Designing a minibinder against cytochrome c

A binder at this site on cytochrome c from Pseudomonadota faces a mixed chemical problem: the target's helices expose glycines and hydrophobic side chains among lysines and acidic residues, so nonpolar surface must be covered without stranding charges away from water.

Target sequence: MRTFTRTIVTIGSAIALTAGSALSVSADEGDAIKYRKSVMQVNSGNIGGAVAIIKGKVPYKDDLVVFAEGLNSNAMLVPNAFKQKTTGGETQAKPEIWEDAADFQQKIKDFQAATADFLAAAKAGGPEAAGAKLGAVGDSCKGCHEKYRTKKS

Starting binder: SLEELEREYTSNSDVLQAIVAHFPDRRERRAFLLALRADDYDEAARLLLEAQRRYGLDPEEVERLVDLLRGLAEFQRILPYAGVGGDAPADW

Modelled complex:
Amino acid sequence: MRTFTRTIVTIGSAIALTAGSALSVSADEGDAIKYRKSVMQVNSGNIGGAVAIIKGKVPYKDDLVVFAEGLNSNAMLVPNAFKQKTTGGETQAKPEIWEDAADFQQKIKDFQAATADFLAAAKAGGPEAAGAKLGAVGDSCKGCHEKYRTKKS
Amino acid sequence: SLEELEREYTSNSDVLQAIVAHFPDRRERRAFLLALRADDYDEAARLLLEAQRRYGLDPEEVERLVDLLRGLAEFQRILPYAGVGGDAPADW
């Protein structure tokens, strides 16, 4: 007379969350390069649309702020677009991006600041005020691309 | 025609409409509008500043448009480095 066996079966669901390991293998160089190209293409699209309005080639003046907002928002993605070092593959990105990282990050900040100022001008003074800021936006692109991007030949 | 070219740009820009209304010489006005159509913003700015000095155009409207034209001209000079618009692909 002693019936008492409560077997507590601990169902250990060992869900091994190896988040650190997953992050270390999250993207290969090909995927990182493709992502970077997508970020730069979005920059090009927003600038192209904004410039068409500023030139007076199209009548859609209210769309200017939409393109300027898109450009400034996308500028915030540029740090991640270059976070993974790429030393091979089909890229025009120079290794100096990661070797001279402090200067490269300053170039990104210059671009982010130029796009923020462009957006503020678009909101406050429309195409004419935004147009006056295009030189600074372009200088920020040149400052980075001239130093850190190989030229196609 | 000049009238068609004026309508195209003045419908898209209130500053251009104001300036074109004060541009007394038809040949000079046509030259200015043709420079805009050709994206020759250095030439457009040069012609506008000459007209301002010659005819006393509205200085506030001229300043706004000159600032825009100089911005466009600067952007065009750096376009090959920017990799945006026109023939320069945004490739990395």
């Amino acid at each position: 007379m002693r019936t008492f066996t409560r077997t507590i079966v601990t169902i250990g669901s060992a869900i091994a969350l190896t988040a650190g390991s997953a992050l270390s293998v999250s993207a290969d160089e090909g995927d990182a390069i493709k992502y970077r190209k997508s970020v730069m293409q979005v920059n090009s699209g927003n600038i192209g649309g904004a410039v068409a309005i500023i030139k007076g080639k199209v009548p859609y003046k209210d769309d200017l702020v939409v393109f300027a907002e898109g450009l400034n928002s996308n500028a915030m993605l540029v740090p991640n677009a270059f976070k993974q070092k790429t030393t091979g593959g089909e890229t025009q990105a120079k290794p100096e991006i990661w070797e001279d990282a402090a200067d490269f990050q300053q170039k990104i900040k210059d671009f982010q600041a130029a796009t923020a100022d462009f957006l503020a001008a678009a909101k406050a003074g429309g195409p004419e005020a935004a147009g006056a800021k295009l030189g600074a936006v372009g200088d920020s692109c040149k400052g980075c691309h001239e130093k850190y991007r190989t030229k196609k030949s | 025609s000049l009238e068609e070219l004026e309508r195209e740009y003045t419908s898209n820009s209130d500053v251009l409409q104001a300036i074109v209304a004060h541009f007394p010489d038809r040949r000079e006005r046509r030259a200015f509008l043709l420079a805009l159509r050709a994206d020759d913003y250095d030439e457009a700015a040069r012609l506008l500043l000459e007209a301002q000095r010659r005819y006393g155009l509205d200085p506030e409207e001229v300043e706004r448009l000159v600032d825009l034209l100089r911005g466009l001209a600067e952007f065009q000079r750096i376009l090959p480095y920017a990799g945006v618009g026109g023939d320069a692909p945004a490739d990395w």

All structures and outcomes here come from computation, not from experimental measurement. Mutations are in the binder, and each variant is compared with the parent sequence, the best design up to that point. The parent changes only where stated.

1. Problem: What does F75L do? Solution: Predicted binding is weaker. In binder helix 5, F75 rests against target I47, V51, L134 and G138. The variant cannot be placed reliably, but leucine is probably too small to cover this hydrophobic patch.

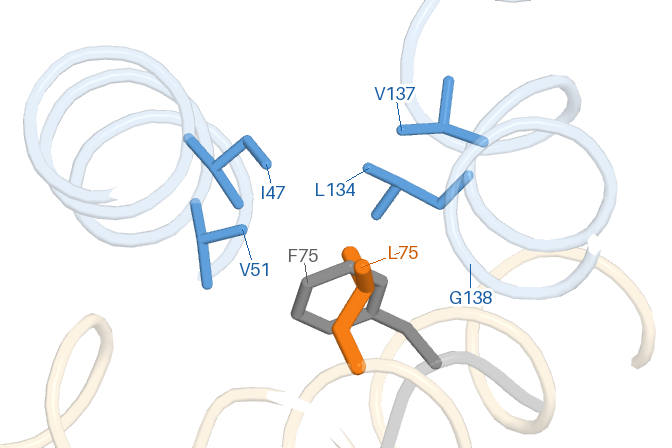
F75L near target I47, V51, L134 and G138, with the old side chain gray, the new one orange and target residues blue. In every panel, a dashed line is a polar contact in that particular model; only those that persist from model to model count as bonds in the text.

2. Problem: How does D67L fare? Solution: It is predicted to be neutral. Either side chain only grazes target G131 and A132 from helix 5, so leucine presumably finds little surface to bury.

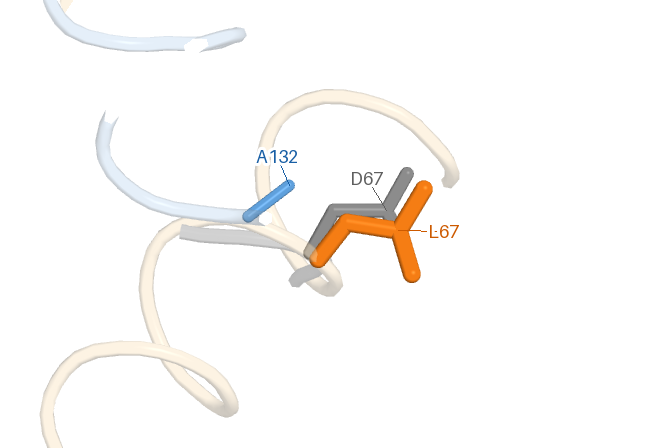
D67L beside target A132.

3. Problem: What follows from D91E, in helix 6? Solution: The variant scores about level with its parent. Aspartate forms salt bridges with target K37 and K152 and a backbone hydrogen bond to target R149, whereas glutamate lies against target Q92. Those salt bridges appear dispensable.

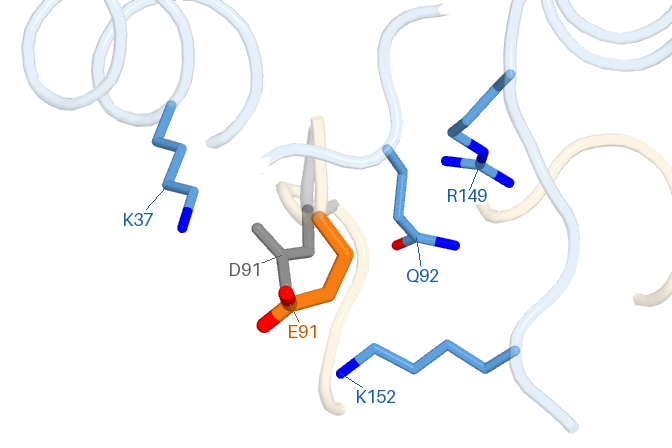
D91E with target K37, Q92, R149 and K152.

4. Problem: What is the effect of L72R? Solution: It underperforms badly in silico. Binder L72, in helix 5, nestles against target I54, K55 and L134. No dependable arrangement emerges for arginine, which would likely bring positive charge onto nonpolar surface beside a lysine.

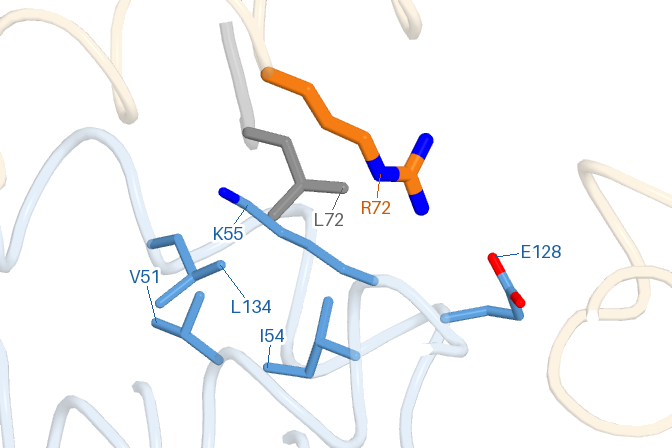
L72R among target V51, I54, K55 and L134.

5. Problem: How do N12M and L72Y fare together? Solution: They score far below the parent, and the binding geometry is uncertain. Methionine cannot reproduce the hydrogen bond from binder N12, in helix 1, to the target G56 backbone, and tyrosine may crowd the leucine site. Either mutation could be responsible.

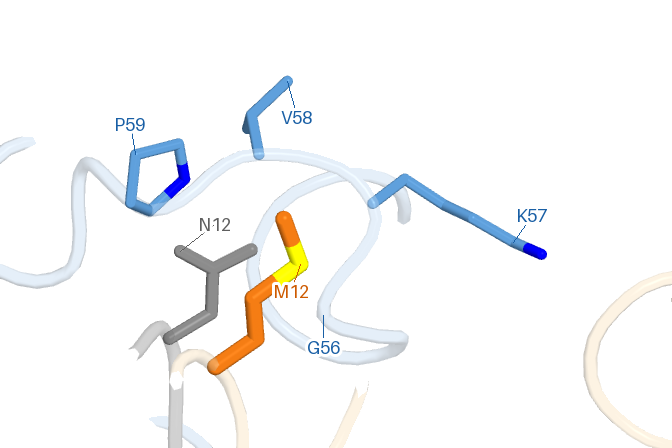
N12M beside target G56, K57, V58 and P59.

6. Problem: What happens with E74P? Solution: It is predicted to be strongly deleterious. Binder E74 lies against target G135, while the variant has no trustworthy placement. Proline lacks a backbone amide hydrogen and probably distorts helix 5, which carries much of the interface.

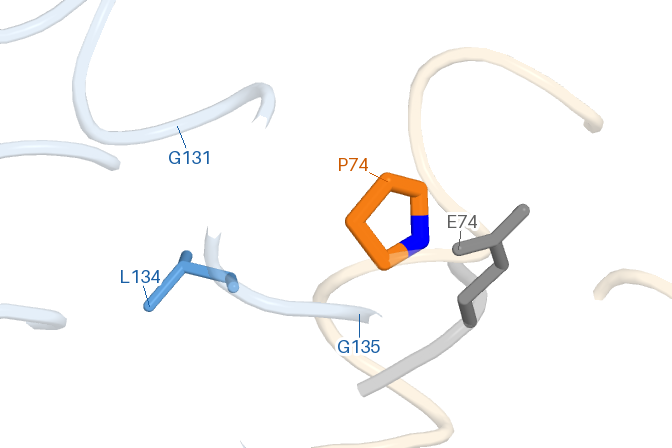
E74P near target G131, L134 and G135.

7. Problem: How does A82Y, in helix 5, compare? Solution: Predicted binding is essentially unchanged. Tyrosine keeps alanine's contact with target C141 and reaches target I47, but binder F75 loses target G138. The gain and loss may cancel.

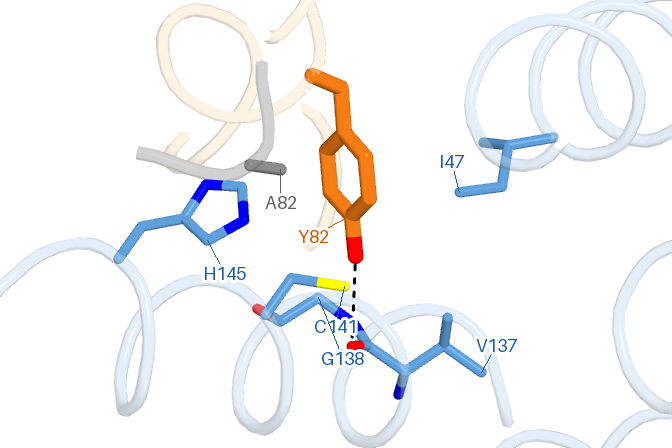
A82Y with target I47, G138 and C141.

8. Problem: What comes of D39W with A82Q? Solution: The pair underperforms in silico. Binder loop residue D39 forms salt bridges with target K55 and K57, whereas tryptophan finds no lasting partner. The binder L36 backbone also loses its hydrogen bond to target K57. Glutamine still meets target C141, so D39W is the likelier cause, though it is not tested alone.

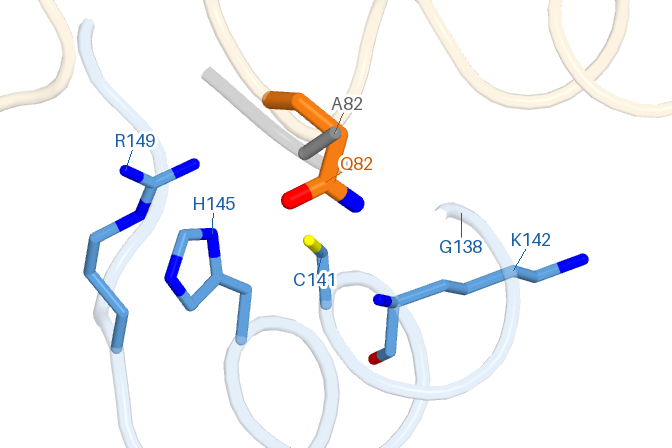
A82Q near target C141, K142 and H145.

9. Problem: What if L36E accompanies F75L? Solution: Predicted binding is much weaker, with no reliable model of the complex. In the parent, binder L36 in helix 3 bonds through its backbone to target K57, and binder F75 covers the hydrophobic patch. The drop exceeds that for F75L alone, suggesting that glutamate adds a cost.

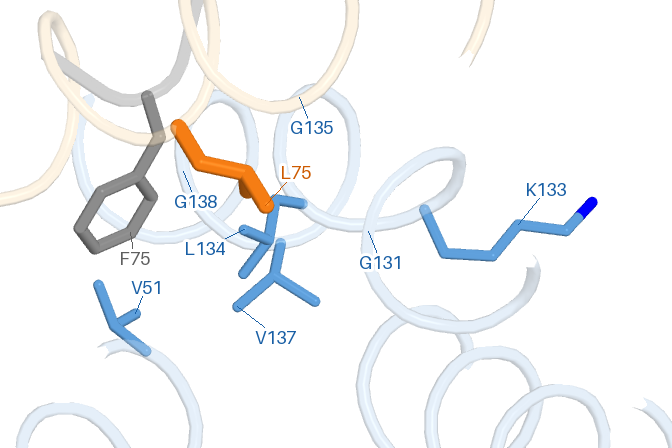
F75L, with the variant overlaid on the earlier design's pose, near target V51, L134 and G138.

10. Problem: What does I78T do in helix 5? Solution: It scores far above the parent sequence and replaces it. Both side chains touch target G138 and K142. Binder N12 gains a hydrogen bond to the target K57 backbone and binder E74 reaches target D139, while binder L36 loses its bond to target K57 and binder D91 its packing against target K152. A polar side chain may suit these charged surroundings, though the contacts hardly explain so large a gain.

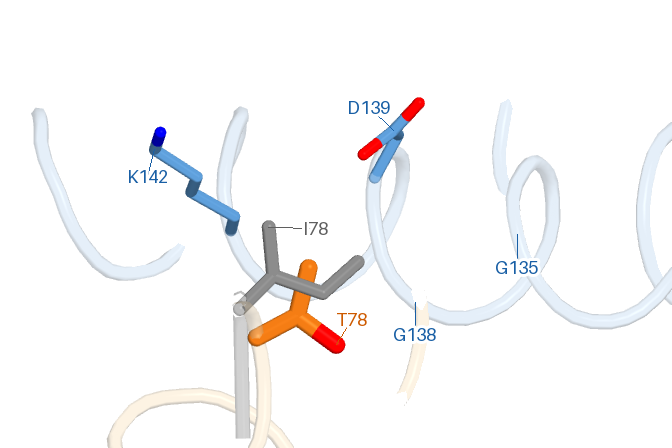
I78T with target G138, D139 and K142.

11. Problem: How does L36E fare alone? Solution: It is predicted to be deleterious. Leucine now only brushes target K57, and glutamate makes no persistent contact. Yet binder Y9 loses its hydrogen bond to target K57, and binder D39 its salt bridges to target K55 and K57. The new charge may unsettle this network indirectly.

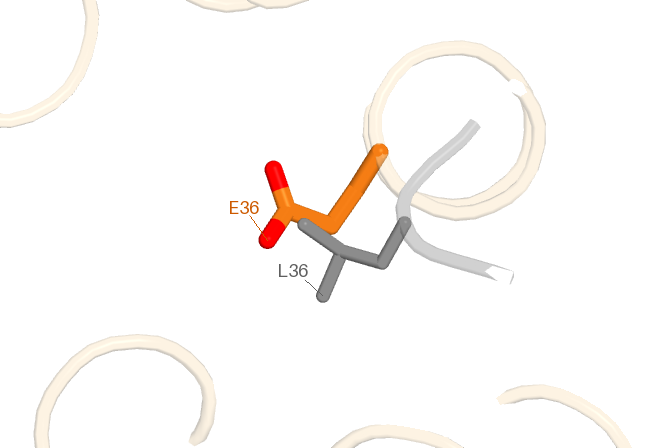
L36E, with no target residue near enough to draw.

12. Problem: What is the effect of L68M, in helix 5? Solution: It outperforms the parent in silico and is carried forward. Methionine retains leucine's contacts with target E128 and G131, and binder R64 now packs against that glutamate. A flexible, unbranched chain may fit this shallow surface more closely.

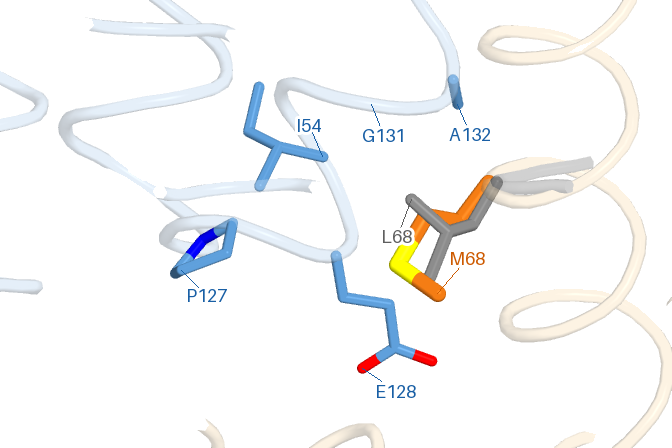
L68M near target I54, E128 and G131.

13. Problem: What happens with S11R, in helix 1? Solution: Predicted binding stays about the same. Serine and arginine both merely skim target P59. A backbone hydrogen bond appears between binder W92 and target A93, without evident benefit.

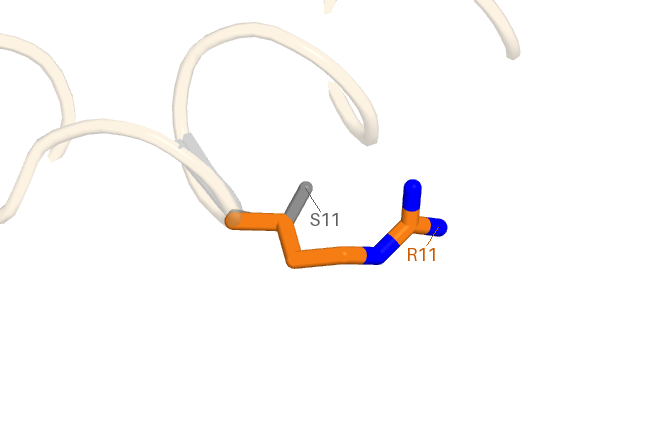
S11R, with no target residue within drawing range.

14. Problem: How do S11Y and Y41E perform together? Solution: They score far below the parent. The new tyrosine settles against target P59, but binder N12 loses its packing on target V58 and shifts a hydrogen bond from the target K57 backbone to that of V58. In helix 4, glutamate scarcely reaches target K55, which binder Y41 had covered. Either the rearrangement or the missing ring could explain the loss.

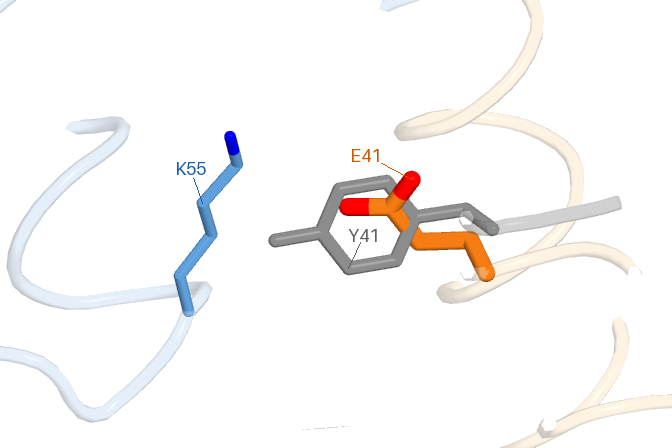
Y41E beside target K55.

15. Problem: What does P89E do in helix 6? Solution: It is predicted to be neutral. Proline has no regular target partner and glutamate only grazes target Q41, consistent with a peripheral position.

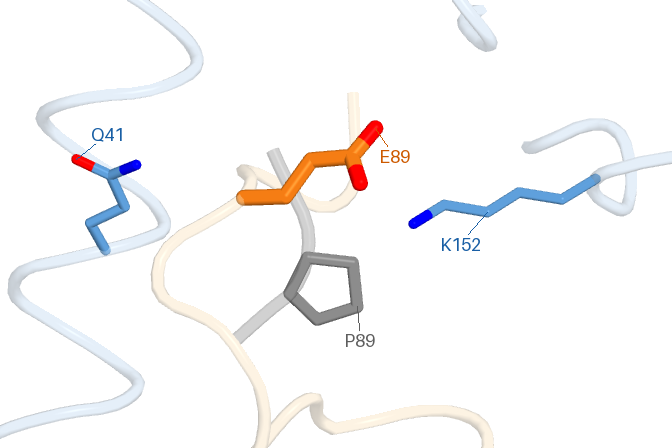
P89E near target Q41 and K152.

16. Problem: What follows from G71N with T78E? Solution: The variant underperforms severely in silico. In helix 5, binder G71 shares a backbone hydrogen bond with target G135, a close approach that asparagine loses. Glutamate still meets target G138 and K142 but sits near the negative charge of target D139. Crowding and repulsion are both plausible, and this variant cannot separate them.

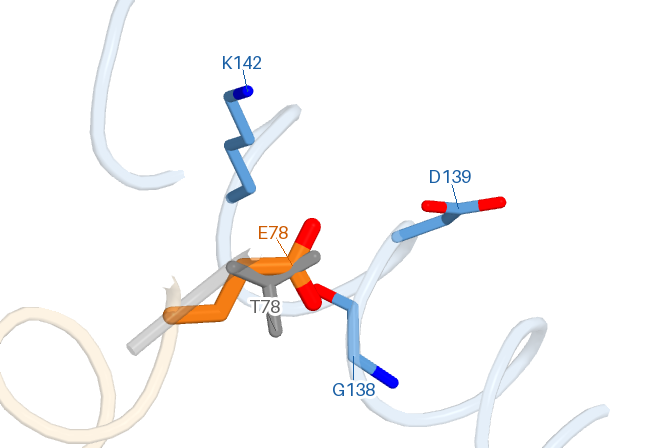
T78E with target G138, D139 and K142.

17. Problem: How does L65Q with A82T compare? Solution: Predicted binding is stronger, and this becomes the parent sequence. Binder position 65, in helix 5, stays at the fringe of target E128. Threonine keeps the contact with target C141 and adds a backbone hydrogen bond to target S44. Binder Y81 gains target C141 and a hydrogen bond to target E146, although binder D39 loses target K57 and binder F75 loses target G138. The helix end may seat better, but neither mutation can be credited alone.

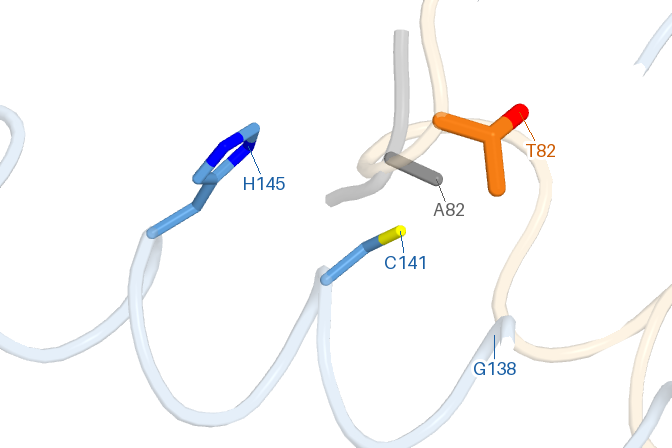
A82T near target G138, C141 and H145.

18. Problem: What comes of T78Q with D91Q? Solution: The pair scores about level with the parent. Binder Q78 preserves threonine's contacts with target G138 and K142, while binder Q91 trades packing against target Q92 for glancing contacts with target Q92, R149 and K152. Another uncharged polar residue seems acceptable at position 78.

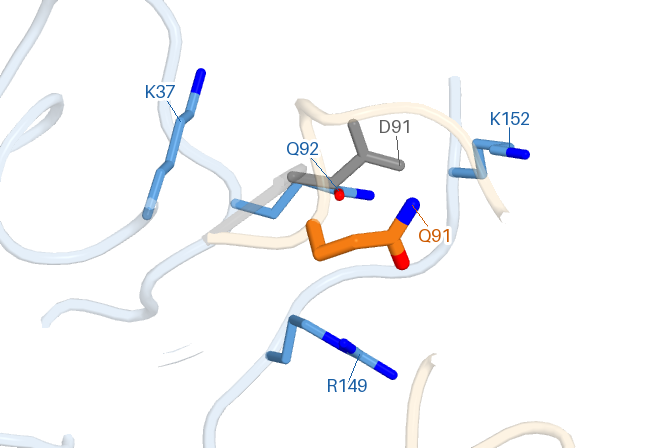
D91Q with target K37, Q92, R149 and K152.

The best design carries L65Q, L68M, I78T and A82T. It scores far above the starting binder, and its interface is predicted with confidence.

Final binder: SLEELEREYTSNSDVLQAIVAHFPDRRERRAFLLALRADDYDEAARLLLEAQRRYGLDPEEVERQVDMLRGLAEFQRTLPYTGVGGDAPADW

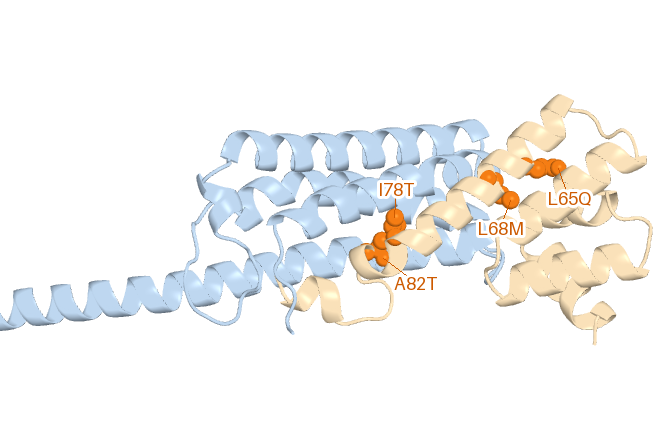
The final complex, with the target pale blue, the binder pale orange and the side chains changed from the start as orange spheres.

The predictions favor a hydrophobic center on binder helix 5: phenylalanine at 75 against target I47, V51 and L134, leucine at 72 against target I54 and K55, and methionine at 68 over target E128 and G131. Beside target K142, binder position 78 does best with an uncharged polar side chain. Binder position 82 tolerates different sizes, with threonine favored in combination with Q65.

Around this center, the models support keeping binder Y9, N12, D39 and Y41, which offer hydrogen bonds, negative charge and aromatic packing to the target stretch from K55 to P59. Binder W92 sits among target M40, F82, H145 and Y148, although no variant tests its importance.

The predictions argue against proline at binder position 74, arginine at 72, leucine at 75 and glutamate at 36. With less certainty, because the evidence comes from paired mutations, they also discourage enlarging binder G71 or placing an acid at position 78, beside target D139.